The nanobody in this study covers a stretch of β-sheet on a PhnB-like domain-containing protein, where aromatic and methionine side chains lie among polar groups and loops border the site. Every structure here is a prediction, and each effect on binding is computed from the modelled interface rather than measured.

The target sequence: MQVQPYVFFNGRCEEALDYYCAKLGAQVTFKMRYKEAPPDPQNQPRPGLEEKIMHASVQMGSTGWMASDGHCDPAVGPMSGFSLSLTADDTASAEKYFNALADGGQVMMPFQPTFWSKGFGMVVDRFGLMWMVTLPEG

The starting nanobody: QVQLVESGGGLVRTGGSLRLSCAASGSLGSFYLTKWYRQAPGLQREWIATILFSGRVQYASSVEGRFTGSRENEETVYLYLNNLEPEDTAVYYCEVEEIFSANSYWGQGTQVTVSS

In silico complex, binder last:
Amino acid sequence: MQVQPYVFFNGRCEEALDYYCAKLGAQVTFKMRYKEAPPDPQNQPRPGLEEKIMHASVQMGSTGWMASDGHCDPAVGPMSGFSLSLTADDTASAEKYFNALADGGQVMMPFQPTFWSKGFGMVVDRFGLMWMVTLPEG
Amino acid sequence: QVQLVESGGGLVRTGGSLRLSCAASGSLGSFYLTKWYRQAPGLQREWIATILFSGRVQYASSVEGRFTGSRENEETVYLYLNNLEPEDTAVYYCEVEEIFSANSYWGQGTQVTVSS
């Protein structure tokens, strides 16, 4: 049994993944647009989604997660109720990643020492995804 | 249940070429993709290429232009390794996953050794 995160960016998936590749060292190991999928009469995308991301696989360090644009339904509200936790190798990397996520985003907790970590911060990035940035137990 | 077997590894001199293959057995869905990874001793596993069910290939920048992937049929893909360097020495793995699924299947790997 395996569990992996799957994040719906609701139209901004490619922009988000490009940003994570540029700033967080992410690697997109698979990306497919709706227009690139084989024809499937039982699973037709809505018109206007042709260039949107139907599915992508993302590797960050030793772990992976998945993302797409989903159906781009305007009734779907902002992301809520979850976050991705990013453990950086050292303080310099953690600060770099936190600052990149904070740029154009909203800091929920500044990156700072806490009673449980030498560095911890919480931020909602410019794409609406909440992150925790932290350091290995030390 | 899917089983994967990589083959085609071996010892080759710098500048040489090899063809790796990944053969799948068992039932695969219609929307699966095959990825190639490699792992050198003491390093993390590195993604190299993804071969789509259409046969189109997506490459990591580290190997683009030197490595070429192809799909022979629904069960078999190849990875052509050209202009090999000692830094390409690693165990090469194939992995099959279905889109929208957390499930993935891994082969046991094939050793590629590049001598100077």
């Amino acid at each position: 049994m395996q569990v992996q995160p799957y994040v719906f960016f609701n139209g901004r998936c490619e922009e988000a993944l490009d940003y994570y590749c540029a700033k967080l060292g992410a690697q997109v190991t698979f990306k497919m647009r709706y227009k690139e999928a084989p024809p499937d009469p039982q699973n037709q995308p809505r018109p206007g989604l042709e260039e949107k991301i139907m599915h992508a696989s993302v590797q960050m360090g030793s772990t992976g997660w998945m993302a797409s644009d989903g159906h781009c339904d305007p009734a779907v509200g902002p992301m809520s109720g979850f976050s991705l936790s990013l453990t950086a190798d050292d303080t310099a990397s953690a600060e770099k990643y936190f600052n990149a996520l904070a740029d154009g985003g909203q800091v929920m907790m500044p990156f700072q020492p806490t009673f449980w970590s030498k560095g911890f911060g919480m931020v909602v990035d410019r794409f609406g995804l909440m992150w925790m940035v932290t350091l290995p137990e030390g | 249940q899917v089983q994967l077997v990589e083959s085609g590894g071996g010892l080759v001199r710098t500048g040489g070429s090899l063809r790796l293959s990944c053969a799948a057995s068992g039932s695969l869905g219609s929307f699966y993709l095959t990825k190639w990874y490699r792992q050198a001793p003491g390093l993390q596993r590195e993604w190299i290429a993804t071969i789509l069910f259409s046969g189109r290939v997506q490459y990591a920048s580290s190997v683009e232009g030197r490595f070429t992937g192809s799909r022979e049929n629904e069960e078999t893909v190849y990875l052509y390794l050209n202009n090999l360097e000692p830094e390409d020495t690693a165990v090469y793995y194939c992995e099959v996953e279905e889109i929208f699924s957390a499930n993935s299947y891994w082969g046991q790997g094939t050793q590629v050794t590049v001598s100077s």

Residues are numbered sequentially along each chain, without an antibody numbering scheme. Every change is made in the binder, and each design is built on and compared with the baseline, the best design so far.

What happens on changing leucine 33 to isoleucine, phenylalanine 53 to leucine and isoleucine 99 to valine? Leu33 in CDR1 rests on target Phe30, Phe53 in CDR2 on target Met32 and Pro38, and Ile99 in CDR3 on target Phe30 and His55.

The design ties with the baseline in silico and is set aside. Ile33 and Val99 keep the same partners, while Leu53 has no stable contact. Binder Phe31 picks up target Met32, which may partly offset packing lost here and elsewhere.

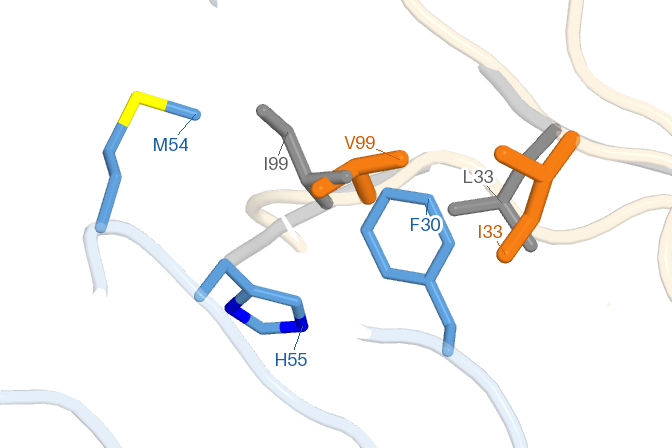
Isoleucine 99 to valine and leucine 33 to isoleucine, with old side chains in gray, new ones in orange, and target Phe30, Met54 and His55 in blue. Here and below, any dashes link polar atoms that lie close in one sampled model; the description keeps to bonds found in a majority of the models.

What about changing only leucine 33 to valine, at its contact with target Phe30?

This is expected to help, and Val33 enters the baseline. It still meets Phe30, while binder Ser30 replaces Phe31 against target Pro38 and binder Ala102 leaves target Gln2. The benefit may come from a small resettling of CDR1.

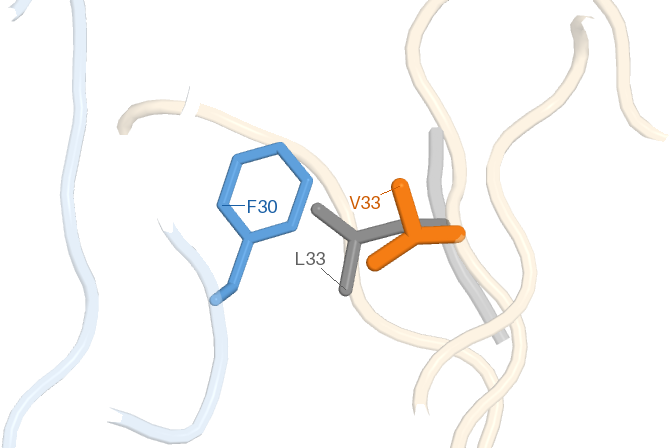
Leucine 33 to valine, beside target Phe30.

How does valine 33 to tyrosine fare, given that the valine lies against target Phe30?

Predicted binding is about the same, so Val33 stays. Tyr33 keeps the Phe30 contact and hydrogen-bonds to target Ser57, but binder Glu97 loses its own bond to that serine, probably an even trade. Since a large ring does as well as valine, size alone cannot explain this position.

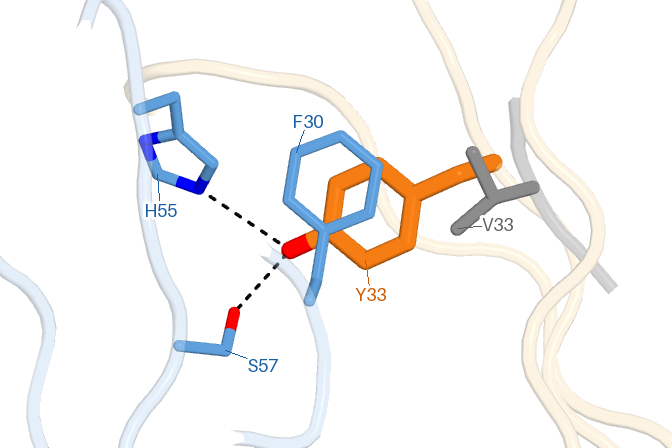
Valine 33 to tyrosine, with target Phe30, His55 and Ser57.

Binder Ile99 touches target Phe30 and His55, so what follows from changing isoleucine 99 to methionine?

The design outperforms the baseline in silico and replaces it. Met99 holds both contacts and adds target Met32. Its longer, unbranched side chain probably follows this largely hydrophobic patch more closely than isoleucine or valine can.

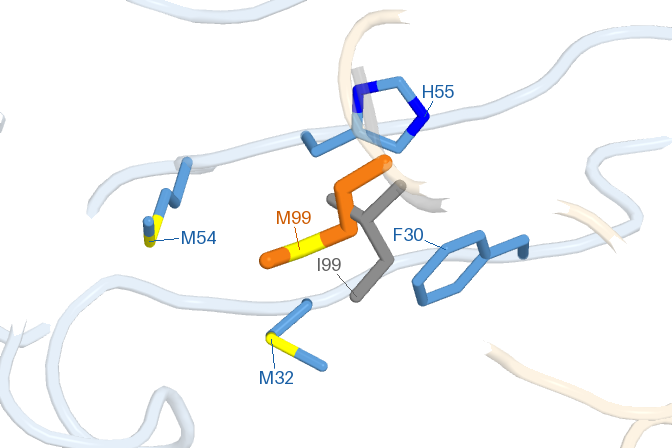
Isoleucine 99 to methionine, among target Phe30, Met32, Met54 and His55.

In CDR2, Leu52 also leans on target Phe30. What does leucine 52 to threonine do?

It makes little computed difference and is not kept. The smaller, more polar threonine still reaches Phe30, suggesting that leucine's full bulk is unnecessary.

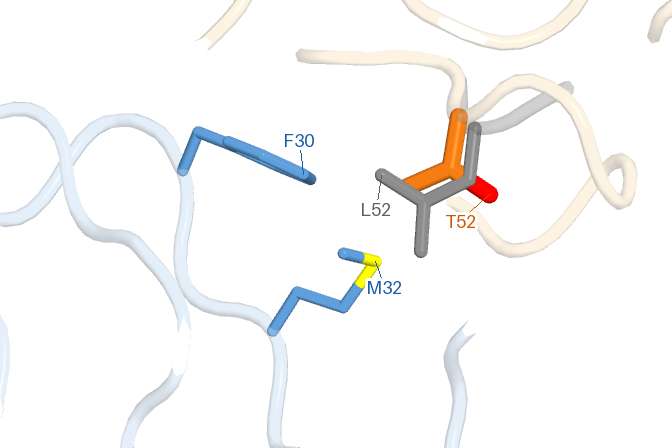
Leucine 52 to threonine, near target Phe30 and Met32.

What comes of serine 101 to alanine, at a CDR3 position that grazes target Gln4 and Met66?

The prediction is essentially unchanged, and Ser101 remains. Alanine only brushes Met66, so the serine hydroxyl seems to contribute little.

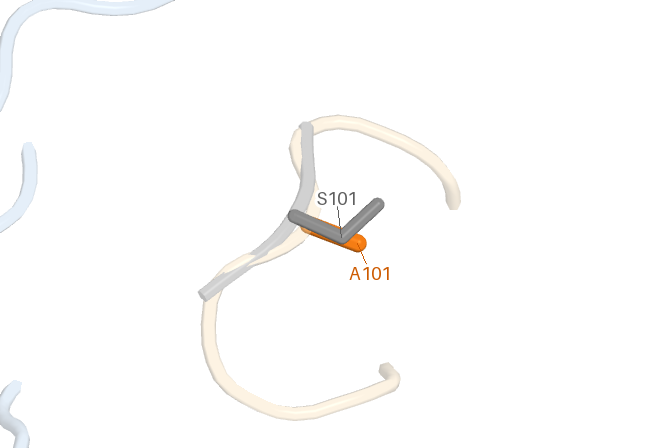
Serine 101 to alanine, with no target residue close enough to be drawn.

Next door, Ala102 sits against target Gln2 and Gln4. How does alanine 102 to asparagine turn out?

It is expected to hurt, so the baseline keeps alanine. Asn102 makes only glancing contact with target Gln2, Gln4 and Met66, and binder Phe100 loses its packing against target Tyr6 and His55. The larger, polar side chain may nudge CDR3 out of place.

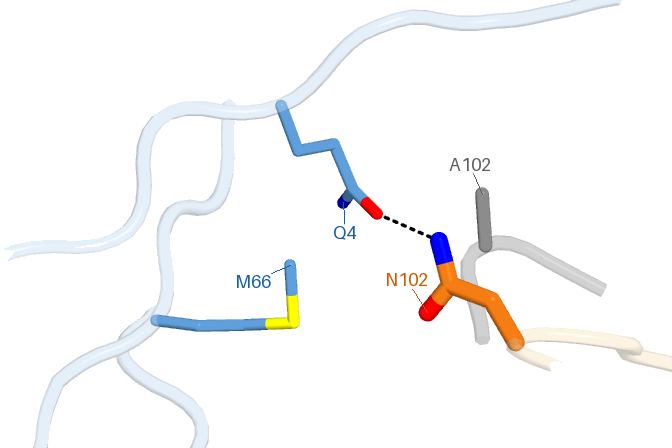
Alanine 102 to asparagine, with the old binder laid onto the new pose near target Gln4 and Met66.

What is the effect of combining phenylalanine 31 to tyrosine, phenylalanine 53 to proline and serine 104 to glutamine? Both phenylalanines touch target Pro38, whereas Ser104 in CDR3 has no consistent partner.

The combination comes out level in silico and is dropped. Tyr31 hydrogen-bonds to target Asp40, Pro53 skims target Met32, and Gln104 skims target Gln2. The new bond may balance the lost ring packing, though the individual effects cannot be separated.

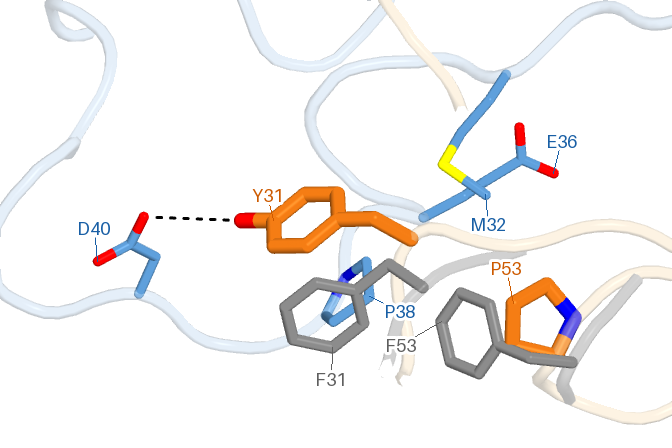
Phenylalanine 31 to tyrosine and phenylalanine 53 to proline, with target Met32, Glu36, Pro38 and Asp40.

How about serine 101 to lysine, which puts a positive charge where serine lightly meets target Gln4 and Met66?

This is expected neither to help nor to hurt, and serine is retained. Lys101 scarcely reaches Met66. As with alanine, the position appears too peripheral to matter much.

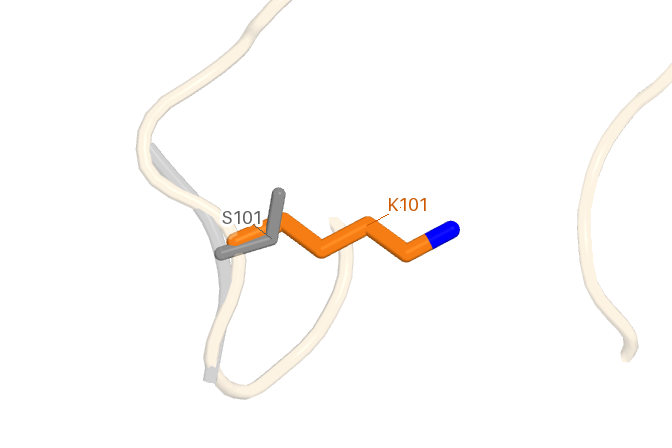
Serine 101 to lysine, with no target residue near enough to show.

What results from phenylalanine 31 to tryptophan, phenylalanine 53 to tyrosine and alanine 102 to glycine? The old rings lie on target Pro38, and the alanine on target Gln2 and Gln4.

Together they outperform the baseline in silico, and all three are carried forward. Trp31 spans target Pro38 and Met54, Tyr53 stays on Pro38, and the Gly102 backbone hydrogen-bonds to Gln4. A broader ring and a closer backbone approach are both plausible gains, but no single change can take the credit.

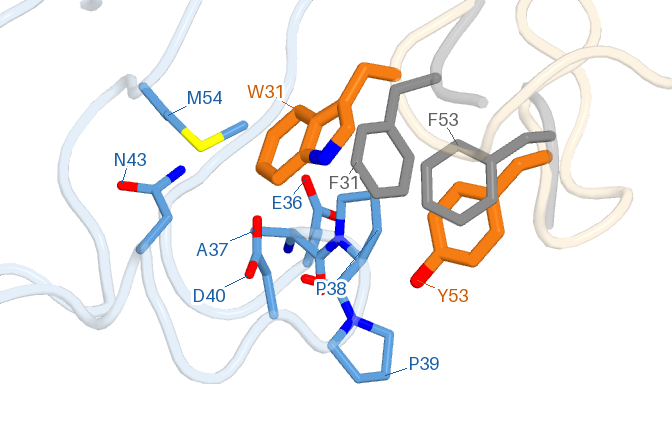
Phenylalanine 53 to tyrosine and phenylalanine 31 to tryptophan, with target residues including Glu36, Pro38, Asp40 and Met54.

What happens with glutamine 58 to histidine, glutamate 97 to arginine and serine 101 to isoleucine? Gln58 in CDR2 hydrogen-bonds to the backbone of target Lys31, Glu97 in CDR3 bonds to target Ser57, and Ser101 grazes target Gln4 and Met66.

The design underperforms by a wide margin in silico and is discarded. The binder cannot be placed reliably, so there are no new contacts to interpret. Disturbing both hydrogen bonds while reversing a charge could be responsible, but the cause is not isolated.

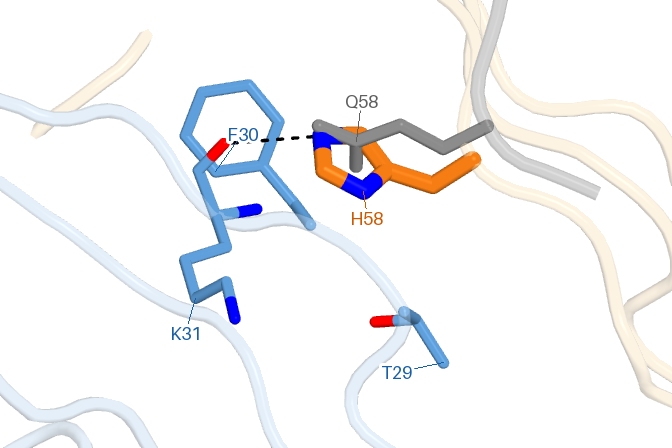
Glutamine 58 to histidine, beside target Thr29, Phe30 and Lys31.

And what of glutamine 58 to methionine alone, replacing the amide that bonds to the backbone of target Lys31?

Modelled binding holds roughly steady, and Gln58 stays. Met58 gives up the bond and lies against target Thr29 and Phe30 instead, so nonpolar contact apparently compensates.

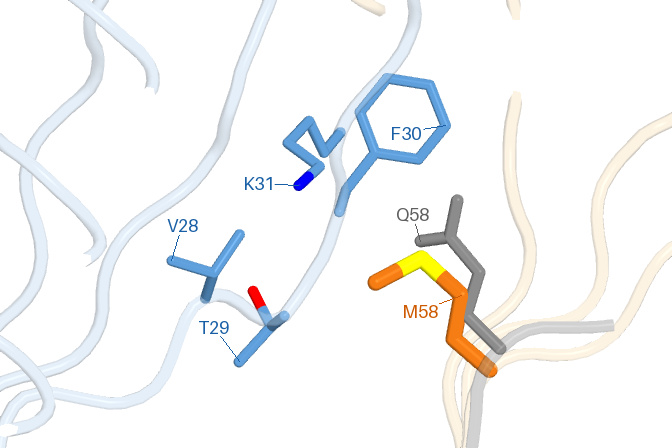
Glutamine 58 to methionine, along target Val28, Thr29, Phe30 and Lys31.

The backbone of binder Gly102 bonds to target Gln4. What does glycine 102 to valine bring?

The design underperforms in silico, leaving glycine in place. Val102 touches target Gln2 and Gln4, but the backbone bond disappears. As with asparagine, a side chain larger than alanine's probably keeps the loop from sitting well.

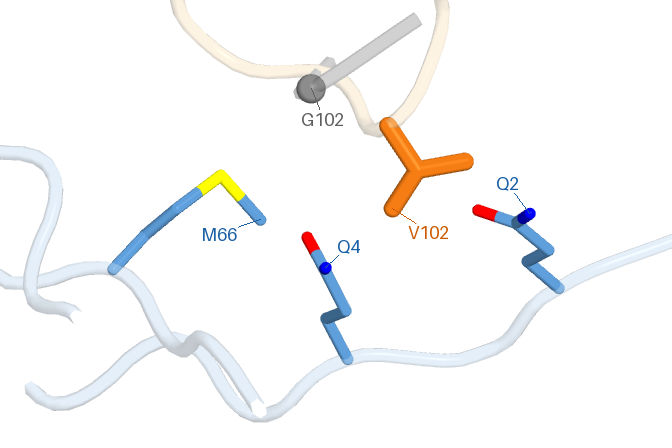
Glycine 102 to valine, with target Gln2, Gln4 and Met66.

How do lysine 35 to tyrosine, tyrosine 53 to leucine and glycine 102 to leucine fare together? Lys35 in CDR1 both rests on and hydrogen-bonds to target Thr29, Tyr53 meets target Pro38, and Gly102 bonds to target Gln4.

They are expected to hurt greatly, and none is kept. No trustworthy pose emerges, so contacts cannot explain the result. Leu53 appears earlier in a neutral design, which makes the loss of Lys35 and the bulk at position 102 likelier, though unproven, causes.

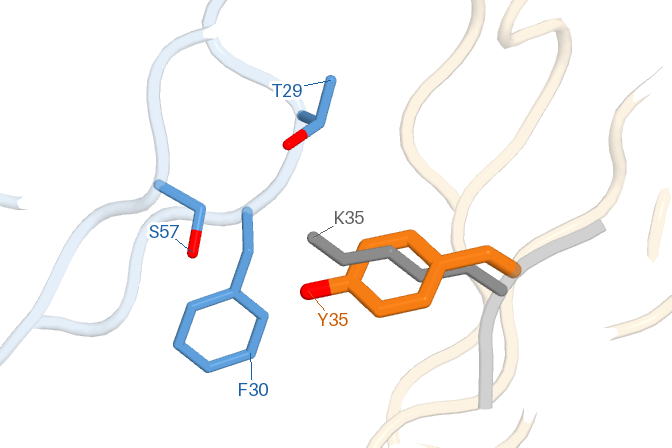
Lysine 35 to tyrosine, near target Thr29, Phe30 and Ser57.

Binder Leu52 now contacts target Phe30 and Met32. What follows from leucine 52 to alanine?

The change is expected to help and joins the baseline. Ala52 only just reaches Phe30, and binder Trp47 loses its contact with target Gln27. The contacts do not account for the gain.

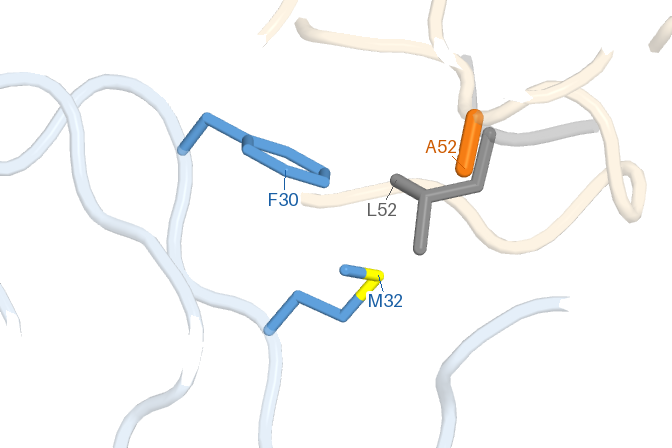
Leucine 52 to alanine, beside target Phe30 and Met32.

This last design is the best overall, far outperforming the starting nanobody in silico with a confidently predicted interface. It carries Trp31, Val33, Ala52, Tyr53, Met99 and Gly102.

Its sequence: QVQLVESGGGLVRTGGSLRLSCAASGSLGSWYVTKWYRQAPGLQREWIATIAYSGRVQYASSVEGRFTGSRENEETVYLYLNNLEPEDTAVYYCEVEEMFSGNSYWGQGTQVTVSS

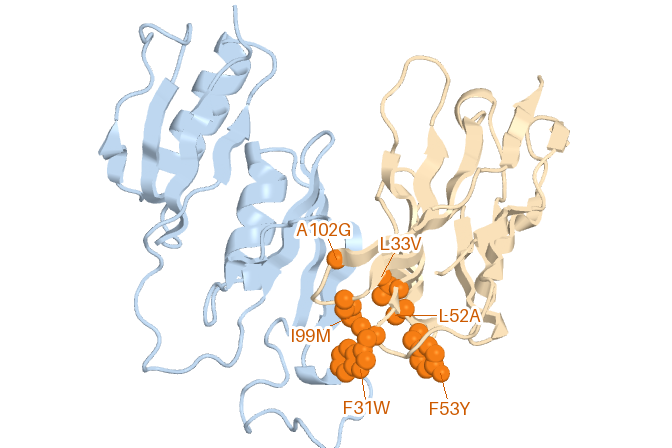
The whole final complex, with the target in pale blue, the binder in pale orange, and side chains that differ from the start as orange spheres.

Against this target, the predictions favor hydrophobic cover over its Phe30, Met32, Met54 and His55. The binder supplies this with valine at 33 (tyrosine does about as well), a flexible methionine at 99, and the ring of Phe100, which also reaches target Tyr6. A broad aromatic at 31 extends the cover to target Pro38, although tryptophan is favored only as part of a combination.

The favored design also keeps its polar anchors: binder Lys35 and Thr50 to target Thr29, binder Arg56 to target Glu36, and binder Glu97 to target Ser57. Binder position 58 accepts either glutamine's hydrogen bond or methionine's packing, 52 does best with alanine, and 53 and 101 appear tolerant. The predictions argue against anything larger than alanine at 102, and for caution in replacing Lys35 or Glu97, each of which is changed only in a combination expected to hurt greatly.